# A nanobody against a NIPSNAP family protein

An isoleucine on a target loop lies at the heart of this site, with the starting nanobody's framework and all three of its CDR loops gathered around it. The target is a NIPSNAP family protein from Chloroflexota, possibly a single domain of it.

Target sequence: MICFYSNQRKVNVIYELRIYECFAGKLSNLHDRFANHTMKLFEKQGITNIGYWVTDVGPNSNELTYILGFKDAAHRTKSWENFRNDPEWQKVFEESHADGIIVKNVRNQILIPTPYSPVK

Starting nanobody: EVQLVESGGGLVQPGGSLRLSCTASGMISDLNVMGWYRQAPGNQRELAATITSKGTISYADSVKGRFTISRDKNTVYLQMNSLKPEDTAVYYCHLARSPPSNPLELYWGQGTQVTVSS

Predicted starting complex, target first:
Amino acid sequence: MICFYSNQRKVNVIYELRIYECFAGKLSNLHDRFANHTMKLFEKQGITNIGYWVTDVGPNSNELTYILGFKDAAHRTKSWENFRNDPEWQKVFEESHADGIIVKNVRNQILIPTPYSPVK
Amino acid sequence: EVQLVESGGGLVQPGGSLRLSCTASGMISDLNVMGWYRQAPGNQRELAATITSKGTISYADSVKGRFTISRDKNTVYLQMNSLKPEDTAVYYCHLARSPPSNPLELYWGQGTQVTVSS
Repeated sequence: MICFYSNQRKVNVIYELRIYECFAGKLSNLHDRFANHTMKLFEKQGITNIGYWVTDVGPNSNELTYILGFKDAAHRTKSWENFRNDPEWQKVFEESHADGIIVKNVRNQILIPTPYSPVK
Repeated sequence: EVQLVESGGGLVQPGGSLRLSCTASGMISDLNVMGWYRQAPGNQRELAATITSKGTISYADSVKGRFTISRDKNTVYLQMNSLKPEDTAVYYCHLARSPPSNPLELYWGQGTQVTVSS
């Protein structure tokens, strides 16, 4: 009996976890880019800033962890497309690479909240 | 999917020259940066040179004036002149695409050995 109950889960909002590992000495550059530019540019495109964290204890302290929210998968697709094509973001991307690359590795996951999650 | 194909490494005497190339296959987006990083034994991987899709270039101080990066669409070149023993390293091609990118934003080549020895 698979369940009627699984078919009644109402998961409309999705989240994206992103973890940026930086080259040595570049984490502060990443923080500056997010604080001064990227977070506002996300909001401009309708992307919700959920939270931003640094690793206190873990395998790598030279990284930024953040979570974005989207209304649904279609909104995510369109919002990211609009973000990538935004001339203001393109300028920030270009300028941030004038002294080489900041981010060494990126990991991401697309997440659906569980029914019991306080964040839905 | 994107694949990076590198070539041009080898053994050379001090003062010599080598030219590295790297071609990115697949769709790499209109907003990206390509370049070369290098790693000597026991060291962390470090910048040598990068060039953005719009032509902005960055060099490590240690290679300025001796290395020249250039780009033709999806192919990036590194002309390495006046090579020194300290340039000995594995050189890795790198591609960083603006988010969002599917499946990955960042790619590394397998690396090519450059050895400068008398």

All structures and outcomes here are computed rather than measured, and real binding may differ. Residues are numbered sequentially along each chain, with no antibody numbering scheme. Each trial mutates the best design so far and is compared with it.

## Trial 1: L106A

Could L106A strengthen binding? No, it is predicted to weaken it. The binder's Leu106, in CDR3, lies against the target's Val103, Lys104, Asn105 and Val106. Alanine makes no steady contact here, and with nothing gained elsewhere, the lost packing probably accounts for the drop. Leucine stays.

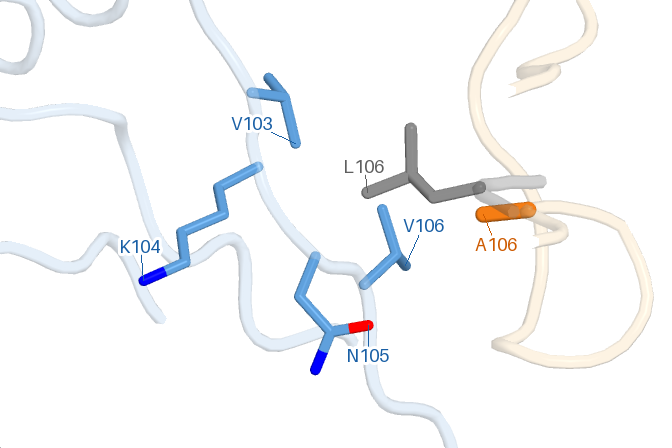
L106A beside target Val103, Lys104, Asn105 and Val106, with the old side chain gray, the new one orange and target residues blue. These views use one predicted model apiece and draw its polar contacts as dashes; the text counts only contacts that most of the models share.

## Trial 2: L106E

With L106E in the binder, would the complex be more or less stable? Less stable, the model predicts. Glutamate only grazes target Val103, Lys104 and Asn105, and the binder's framework Tyr37 loses its hydrogen bond to the backbone of target Ile101. A charged group seems a poor substitute beside the target's valines, so it is dropped.

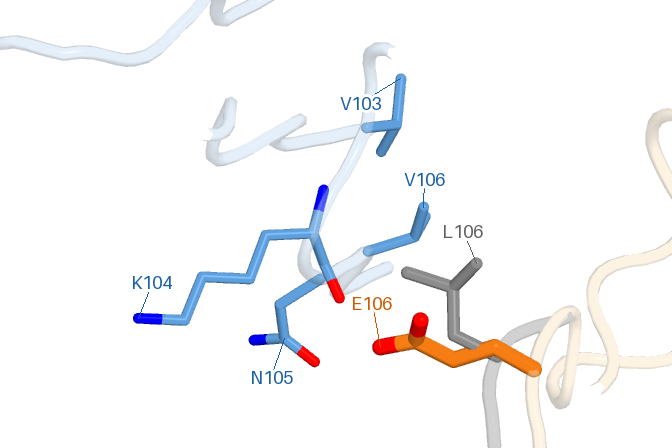
L106E with target Val103, Lys104, Asn105 and Val106.

## Trial 3: R97Y

Does R97Y raise affinity, lower it or leave it alone? Predicted affinity is about the same. The binder's Arg97, in CDR3, only brushes target Phe93, and tyrosine finds no lasting contact. Neither appears to contribute much, and arginine remains.

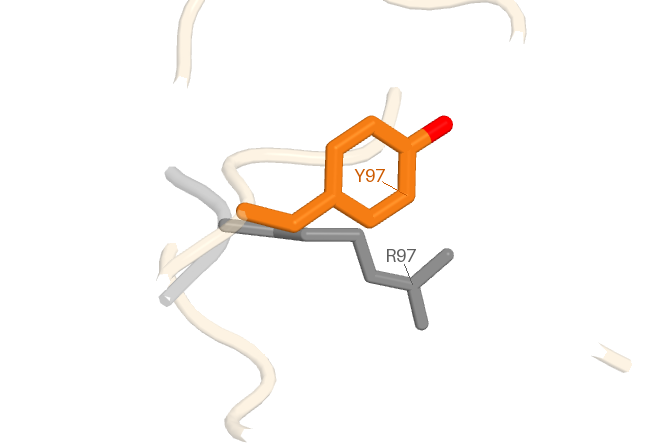
R97Y, with no target residue near enough to draw.

## Trial 4: K54H

Does the K54H variant outperform the best design so far? No, predicted binding is on par. In CDR2, the binder's Lys54 rests against target Glu94. Histidine keeps that contact and hydrogen bonds to Glu94 through both side chain and backbone. Such bonds may do little more than replace bonds to water, and the mutation is not kept.

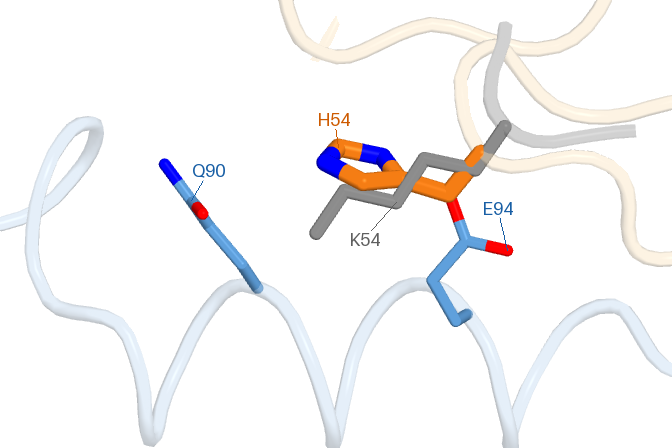
K54H near target Gln90 and Glu94.

## Trial 5: L31I

Is binding lost with L31I? Yes, it is expected to decline. The binder's Leu31, in CDR1, nestles against target Gln90 and Phe93, whereas isoleucine holds no steady contact. Binder Asp30 gains a salt bridge to target Arg84 and binder Asn32 reaches target Phe93, but binder Ser98 lets go of target Trp89 and Phe93. Isoleucine is just as hydrophobic but branches nearer the backbone, so shape probably matters. Leucine stays.

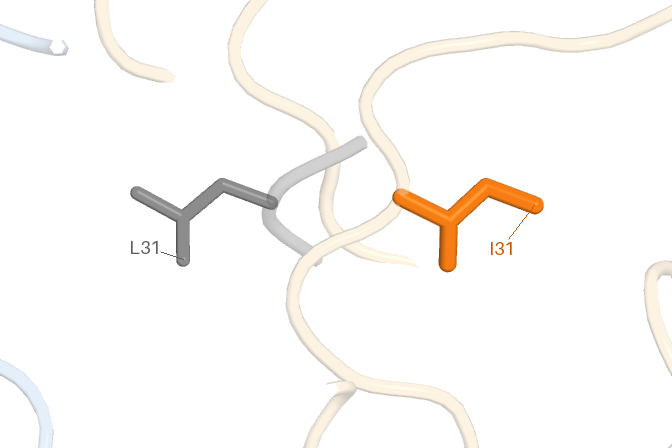
L31I, with the old binder laid onto the new pose and no target residue close enough to draw.

## Trial 6: T52Y

Is binding better after T52Y? No, it is modelled as worse. The binder's Thr52, in CDR2, touches and hydrogen bonds to target Glu94. Tyrosine lies against target Phe93 and Glu94 without that bond. New contacts form with target Ala98, Arg76 and Arg18, but binder Val33 and Thr50 come off target Ile101, and binder Lys54 off Glu94. The bulky ring seems to unseat its neighbours, and threonine is retained.

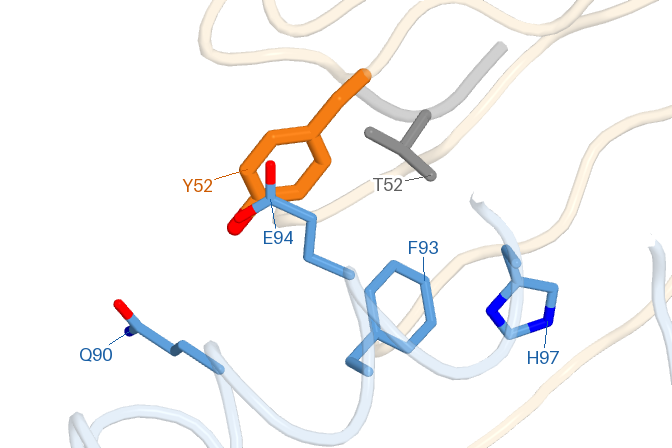
T52Y among target Gln90, Phe93, Glu94 and His97.

## Trial 7: E105F

Could E105F boost affinity? No, the prediction is for weaker binding. The binder's Glu105, in CDR3, forms a salt bridge with Arg18 on a target strand. Phenylalanine cannot pair with that charge and finds no steady contact, while binder Ser98 loses target Trp89 and Phe93. Either loss could explain the result, and glutamate stays.

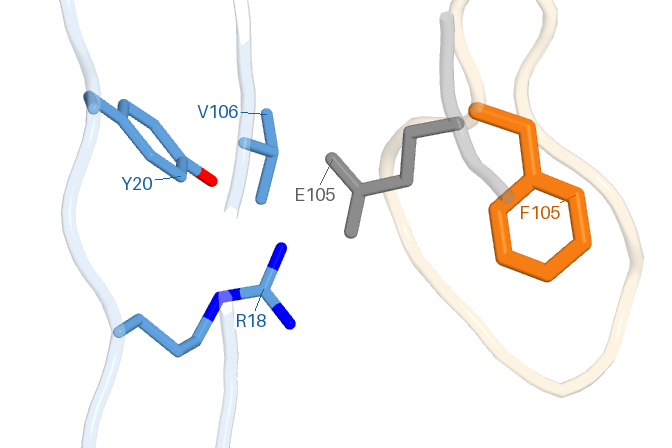
E105F with target Arg18, Tyr20 and Val106.

## Trial 8: L106F

Would L106F make the complex more or less stable? It is computed to be less stable. Phenylalanine keeps leucine's contacts with target Val103, Asn105 and Val106, but not Lys104. Binder Tyr37 and His94 lose their hydrogen bond and packing, respectively, with target Ile101, and binder Ser98 trades its bond to target Trp89 for contact with Arg84. The ring may be too large to fit without disturbing the interface, and it is set aside.

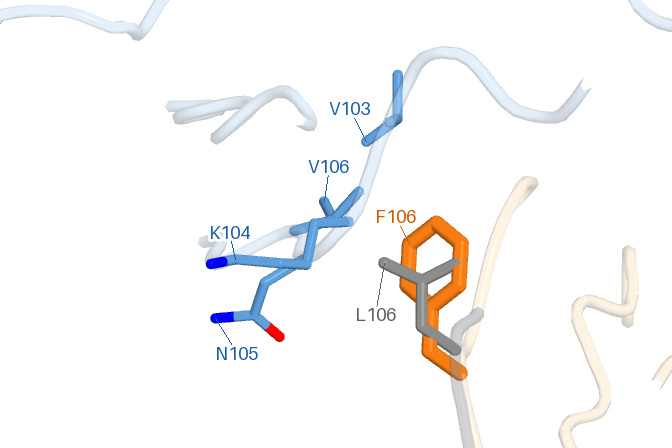
L106F against target Val103, Lys104, Asn105 and Val106.

## Trial 9: S98F

Is S98F affinity-enhancing, affinity-reducing or neutral? Affinity-reducing, by prediction. The binder's Ser98, in CDR3, hydrogen bonds to target Trp89 and touches Phe93. Phenylalanine presses against both and against target Arg84, to which its backbone also bonds, but the bond to Trp89 disappears. A small hydroxyl may suit this spot better than broader packing does, so serine stays.

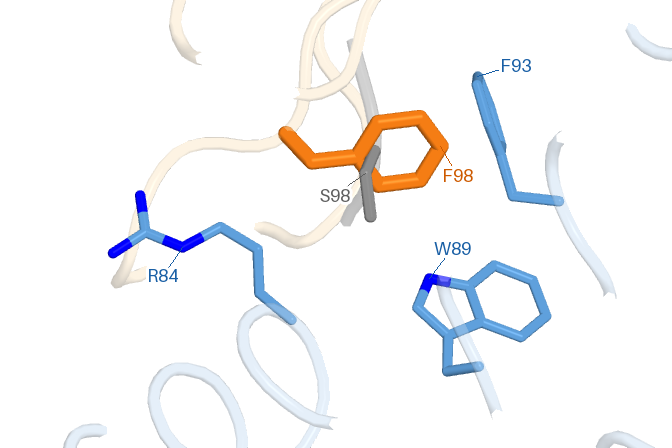
S98F beside target Arg84, Trp89 and Phe93.

## Trial 10: T50V

Does the T50V variant beat the best design so far? No, the two are expected to bind about equally. The binder's Thr50, in CDR2, leans on target Ile101, and so does valine. Their shapes are nearly identical, which suggests the hydroxyl matters little. Threonine remains.

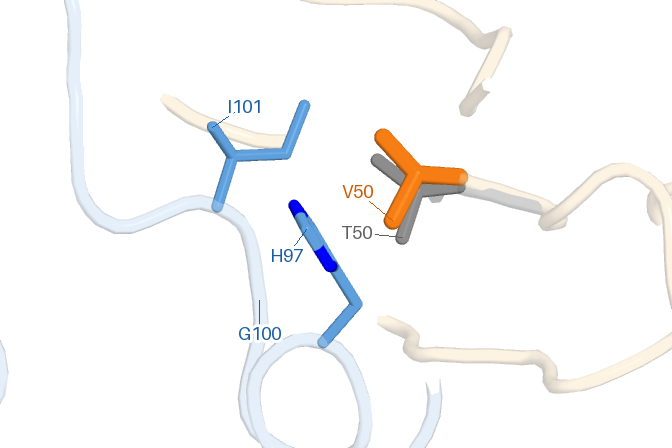
T50V near target His97, Gly100 and Ile101.

## Trial 11: L31W

Does binding suffer with L31W? Yes, predicted binding falls sharply. The model cannot place this variant on the target with confidence, so its contacts cannot be read. Tryptophan is plausibly too large for the spot leucine fills against target Gln90 and Phe93, and it is discarded.

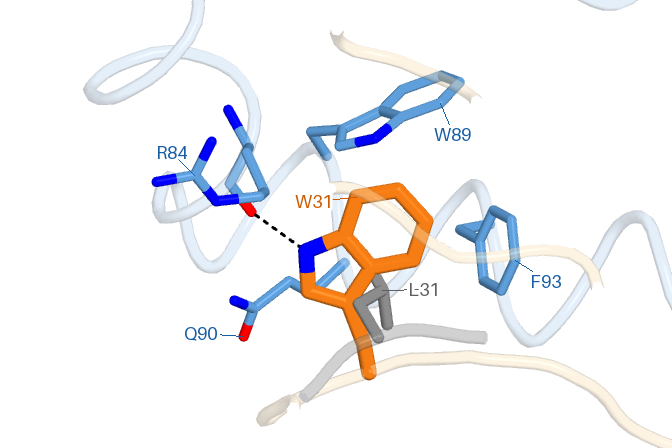
L31W with target Arg84, Trp89, Gln90 and Phe93.

## Trial 12: S58K

Is binding better after S58K? Yes, it is predicted to improve. The binder's Ser58, in CDR2, touches target Asp99 and hydrogen bonds to the backbone of target Ala98 and Gly100. Lysine gives up those bonds but forms a salt bridge with Asp99 while still lying against it. The charge pairing probably outweighs the losses, which include binder Thr50's contact with target Ile101. S58K is carried forward.

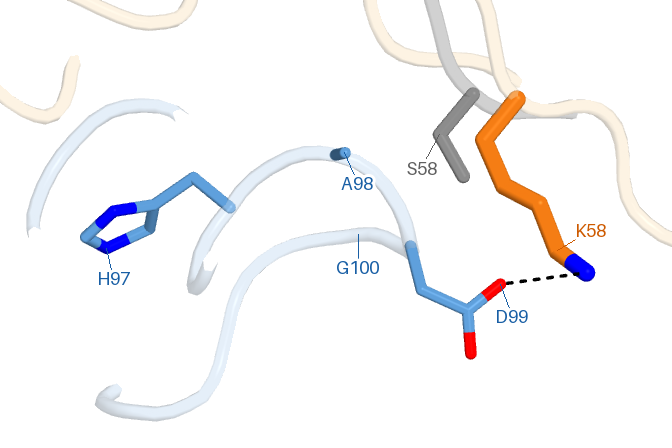
S58K alongside target His97, Ala98, Asp99 and Gly100.

## Trial 13: L106P

Could L106P tighten binding? No, it is expected to weaken it greatly. Proline touches target Lys104 and Asn105 but loses leucine's hold on Val103 and Val106. Binder Pro99 and Pro100 find new partners in target Phe83, Arg18 and Tyr20, while binder Val33 leaves target Phe93 and binder Thr56 leaves target Ala98. Proline's constrained backbone may reshape CDR3, and it is not adopted.

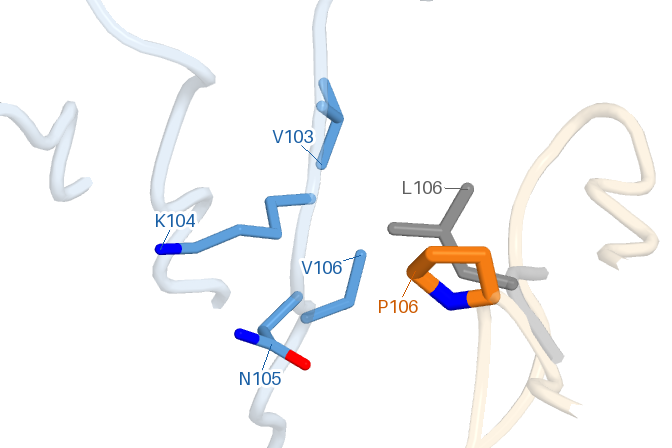
L106P with target Val103, Lys104, Asn105 and Val106.

## Trial 14: P103F

With P103F, would the complex be more or less stable? Far less stable, according to the model. The binder's Pro103, in CDR3, sits against target Arg18, Trp80 and Phe83. Phenylalanine keeps these and reaches target Tyr20, Phe42 and Trp89. Binder Thr50 regains target Ile101 and binder Asn102 bonds to target Arg18, but binder Ser98 loses target Trp89 and Phe93. The contacts alone do not explain so large a fall; proline's rigidity may hold the loop in shape. It stays.

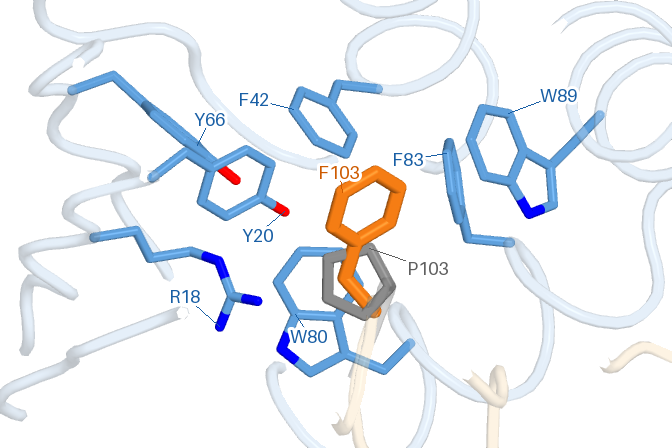
P103F among target Arg18, Tyr20, Phe42, Tyr66, Trp80, Phe83 and Trp89.

## Trial 15: L106A

Does L106A raise, lower or preserve affinity now that the binder carries Lys58? It raises predicted affinity. Of leucine's partners, alanine touches only target Asn105. However, binder His94 now hydrogen bonds to the backbone of target Lys104, framework Trp108 bonds to target Asn105, and binder Thr50 returns to target Ile101. The small side chain may let its neighbours settle closer.

The same mutation lowered predicted binding in trial 1, where these gains did not appear. Only S58K separates the two backgrounds, though the contacts do not show how it changes the outcome. L106A is carried forward.

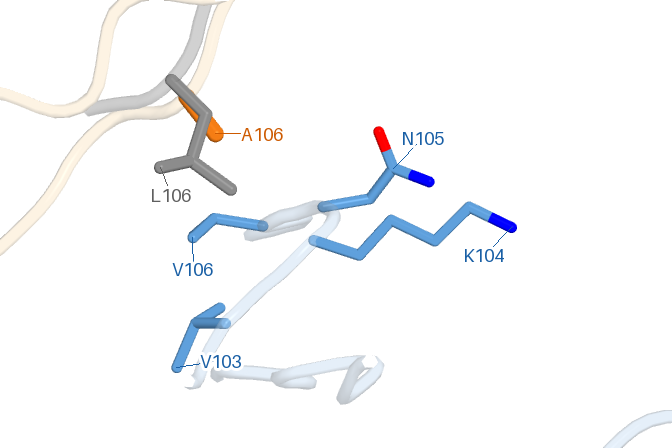
L106A next to target Val103, Lys104, Asn105 and Val106.

## Trial 16: P99S

Does the P99S variant outperform the best design so far? Yes, it is modelled as binding better. The binder's Pro99, in CDR3, just grazes target Arg84, and serine makes similarly faint contact with Arg84 and Trp80. This hardly explains the gain, though a freer backbone might help the loop settle. P99S is kept.

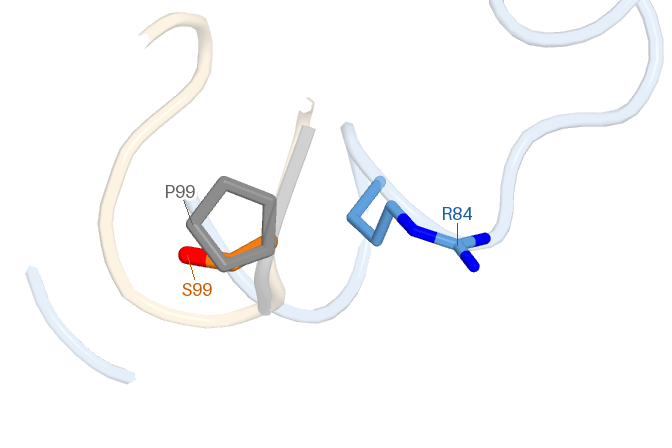
P99S near target Arg84.

## Trial 17: K58R

Is binding lost with K58R? Yes, it declines in the prediction. Arginine keeps lysine's packing and salt bridge with target Asp99 and also touches Gly100, but binder Thr52 loses contact with target His97. Positive charge alone seems insufficient, and the broader tip of arginine may nudge CDR2 out of place. Lysine stays.

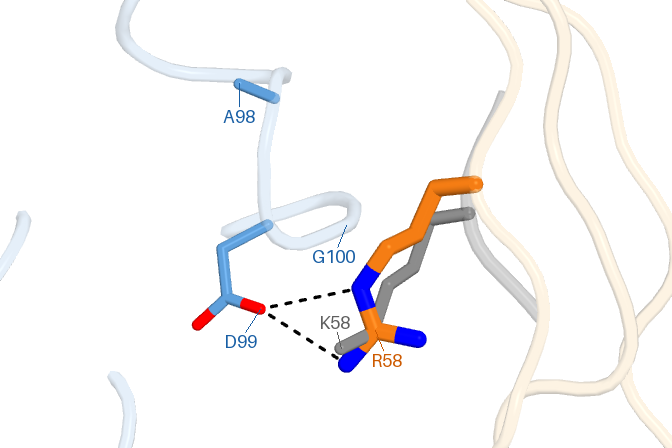
K58R with target Ala98, Asp99 and Gly100.

## Trial 18: N102S

Is binding better after N102S? No, it is expected to be about unchanged. The binder's Asn102, in CDR3, hydrogen bonds to target Arg18, as does serine. Binder Ala96 gains contact with target Ile101, while binder Thr52 loses target His97 and binder His94 loses its bond to target Lys104. Either small polar residue seems adequate, and asparagine remains.

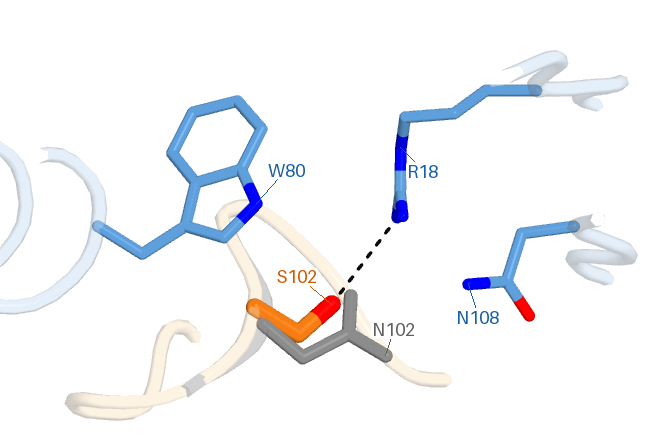
N102S beside target Arg18, Trp80 and Asn108.

## Trial 19: S53N

Could S53N improve affinity? No, predicted binding stays level. Neither serine nor asparagine at this CDR2 position makes steady contact with the target, which probably explains the indifference. Serine is retained.

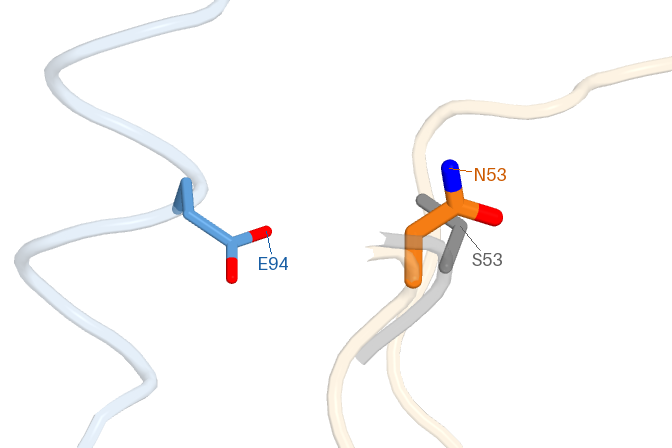
S53N near target Glu94.

## The final design

The best design overall carries S58K, P99S and L106A. It is predicted to bind far better than the starting nanobody, and its interface is modelled with confidence.

Final nanobody: EVQLVESGGGLVQPGGSLRLSCTASGMISDLNVMGWYRQAPGNQRELAATITSKGTIKYADSVKGRFTISRDKNTVYLQMNSLKPEDTAVYYCHLARSSPSNPLEAYWGQGTQVTVSS

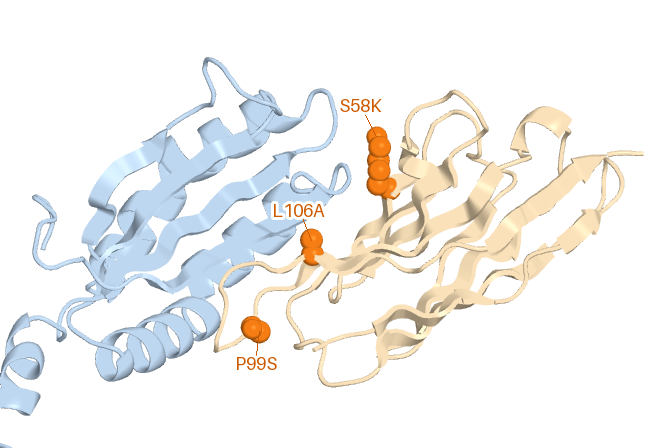
The final complex, with the target pale blue, the binder pale orange and the side chains that differ from the start as orange spheres.

## What this target wants from a binder

The predicted interface centres on target Ile101, enclosed by binder Val33, Tyr37, Thr50 and His94. Of these only position 50 is tested, and valine serves as well as threonine. Along the target's helices, the predictions favor leucine at binder position 31 against Gln90 and Phe93, and small hydroxyl side chains at binder positions 52 and 98, bonding to target Glu94 and Trp89.

For target Asp99, they favor lysine at binder position 58 over serine or arginine. In CDR3 they favor serine at 99, proline at 103 against target Trp80 and Phe83, and a small polar residue at 102 for target Arg18. Glutamate is preferred to phenylalanine at binder position 105, although its salt bridge is not among the final contacts. Binder position 106 depends on context, with leucine favored alongside Ser58 and alanine alongside Lys58. Binder positions 53, 54 and 97 tolerate the substitutions tried.

The predictions argue against aromatic side chains at binder positions 31, 52, 98, 103, 105 and 106, against isoleucine at 31, and against glutamate or proline at 106. Extra contacts alone do not ensure better predicted binding here, especially when they come at the expense of the hold on target Ile101, Trp89 or Phe93.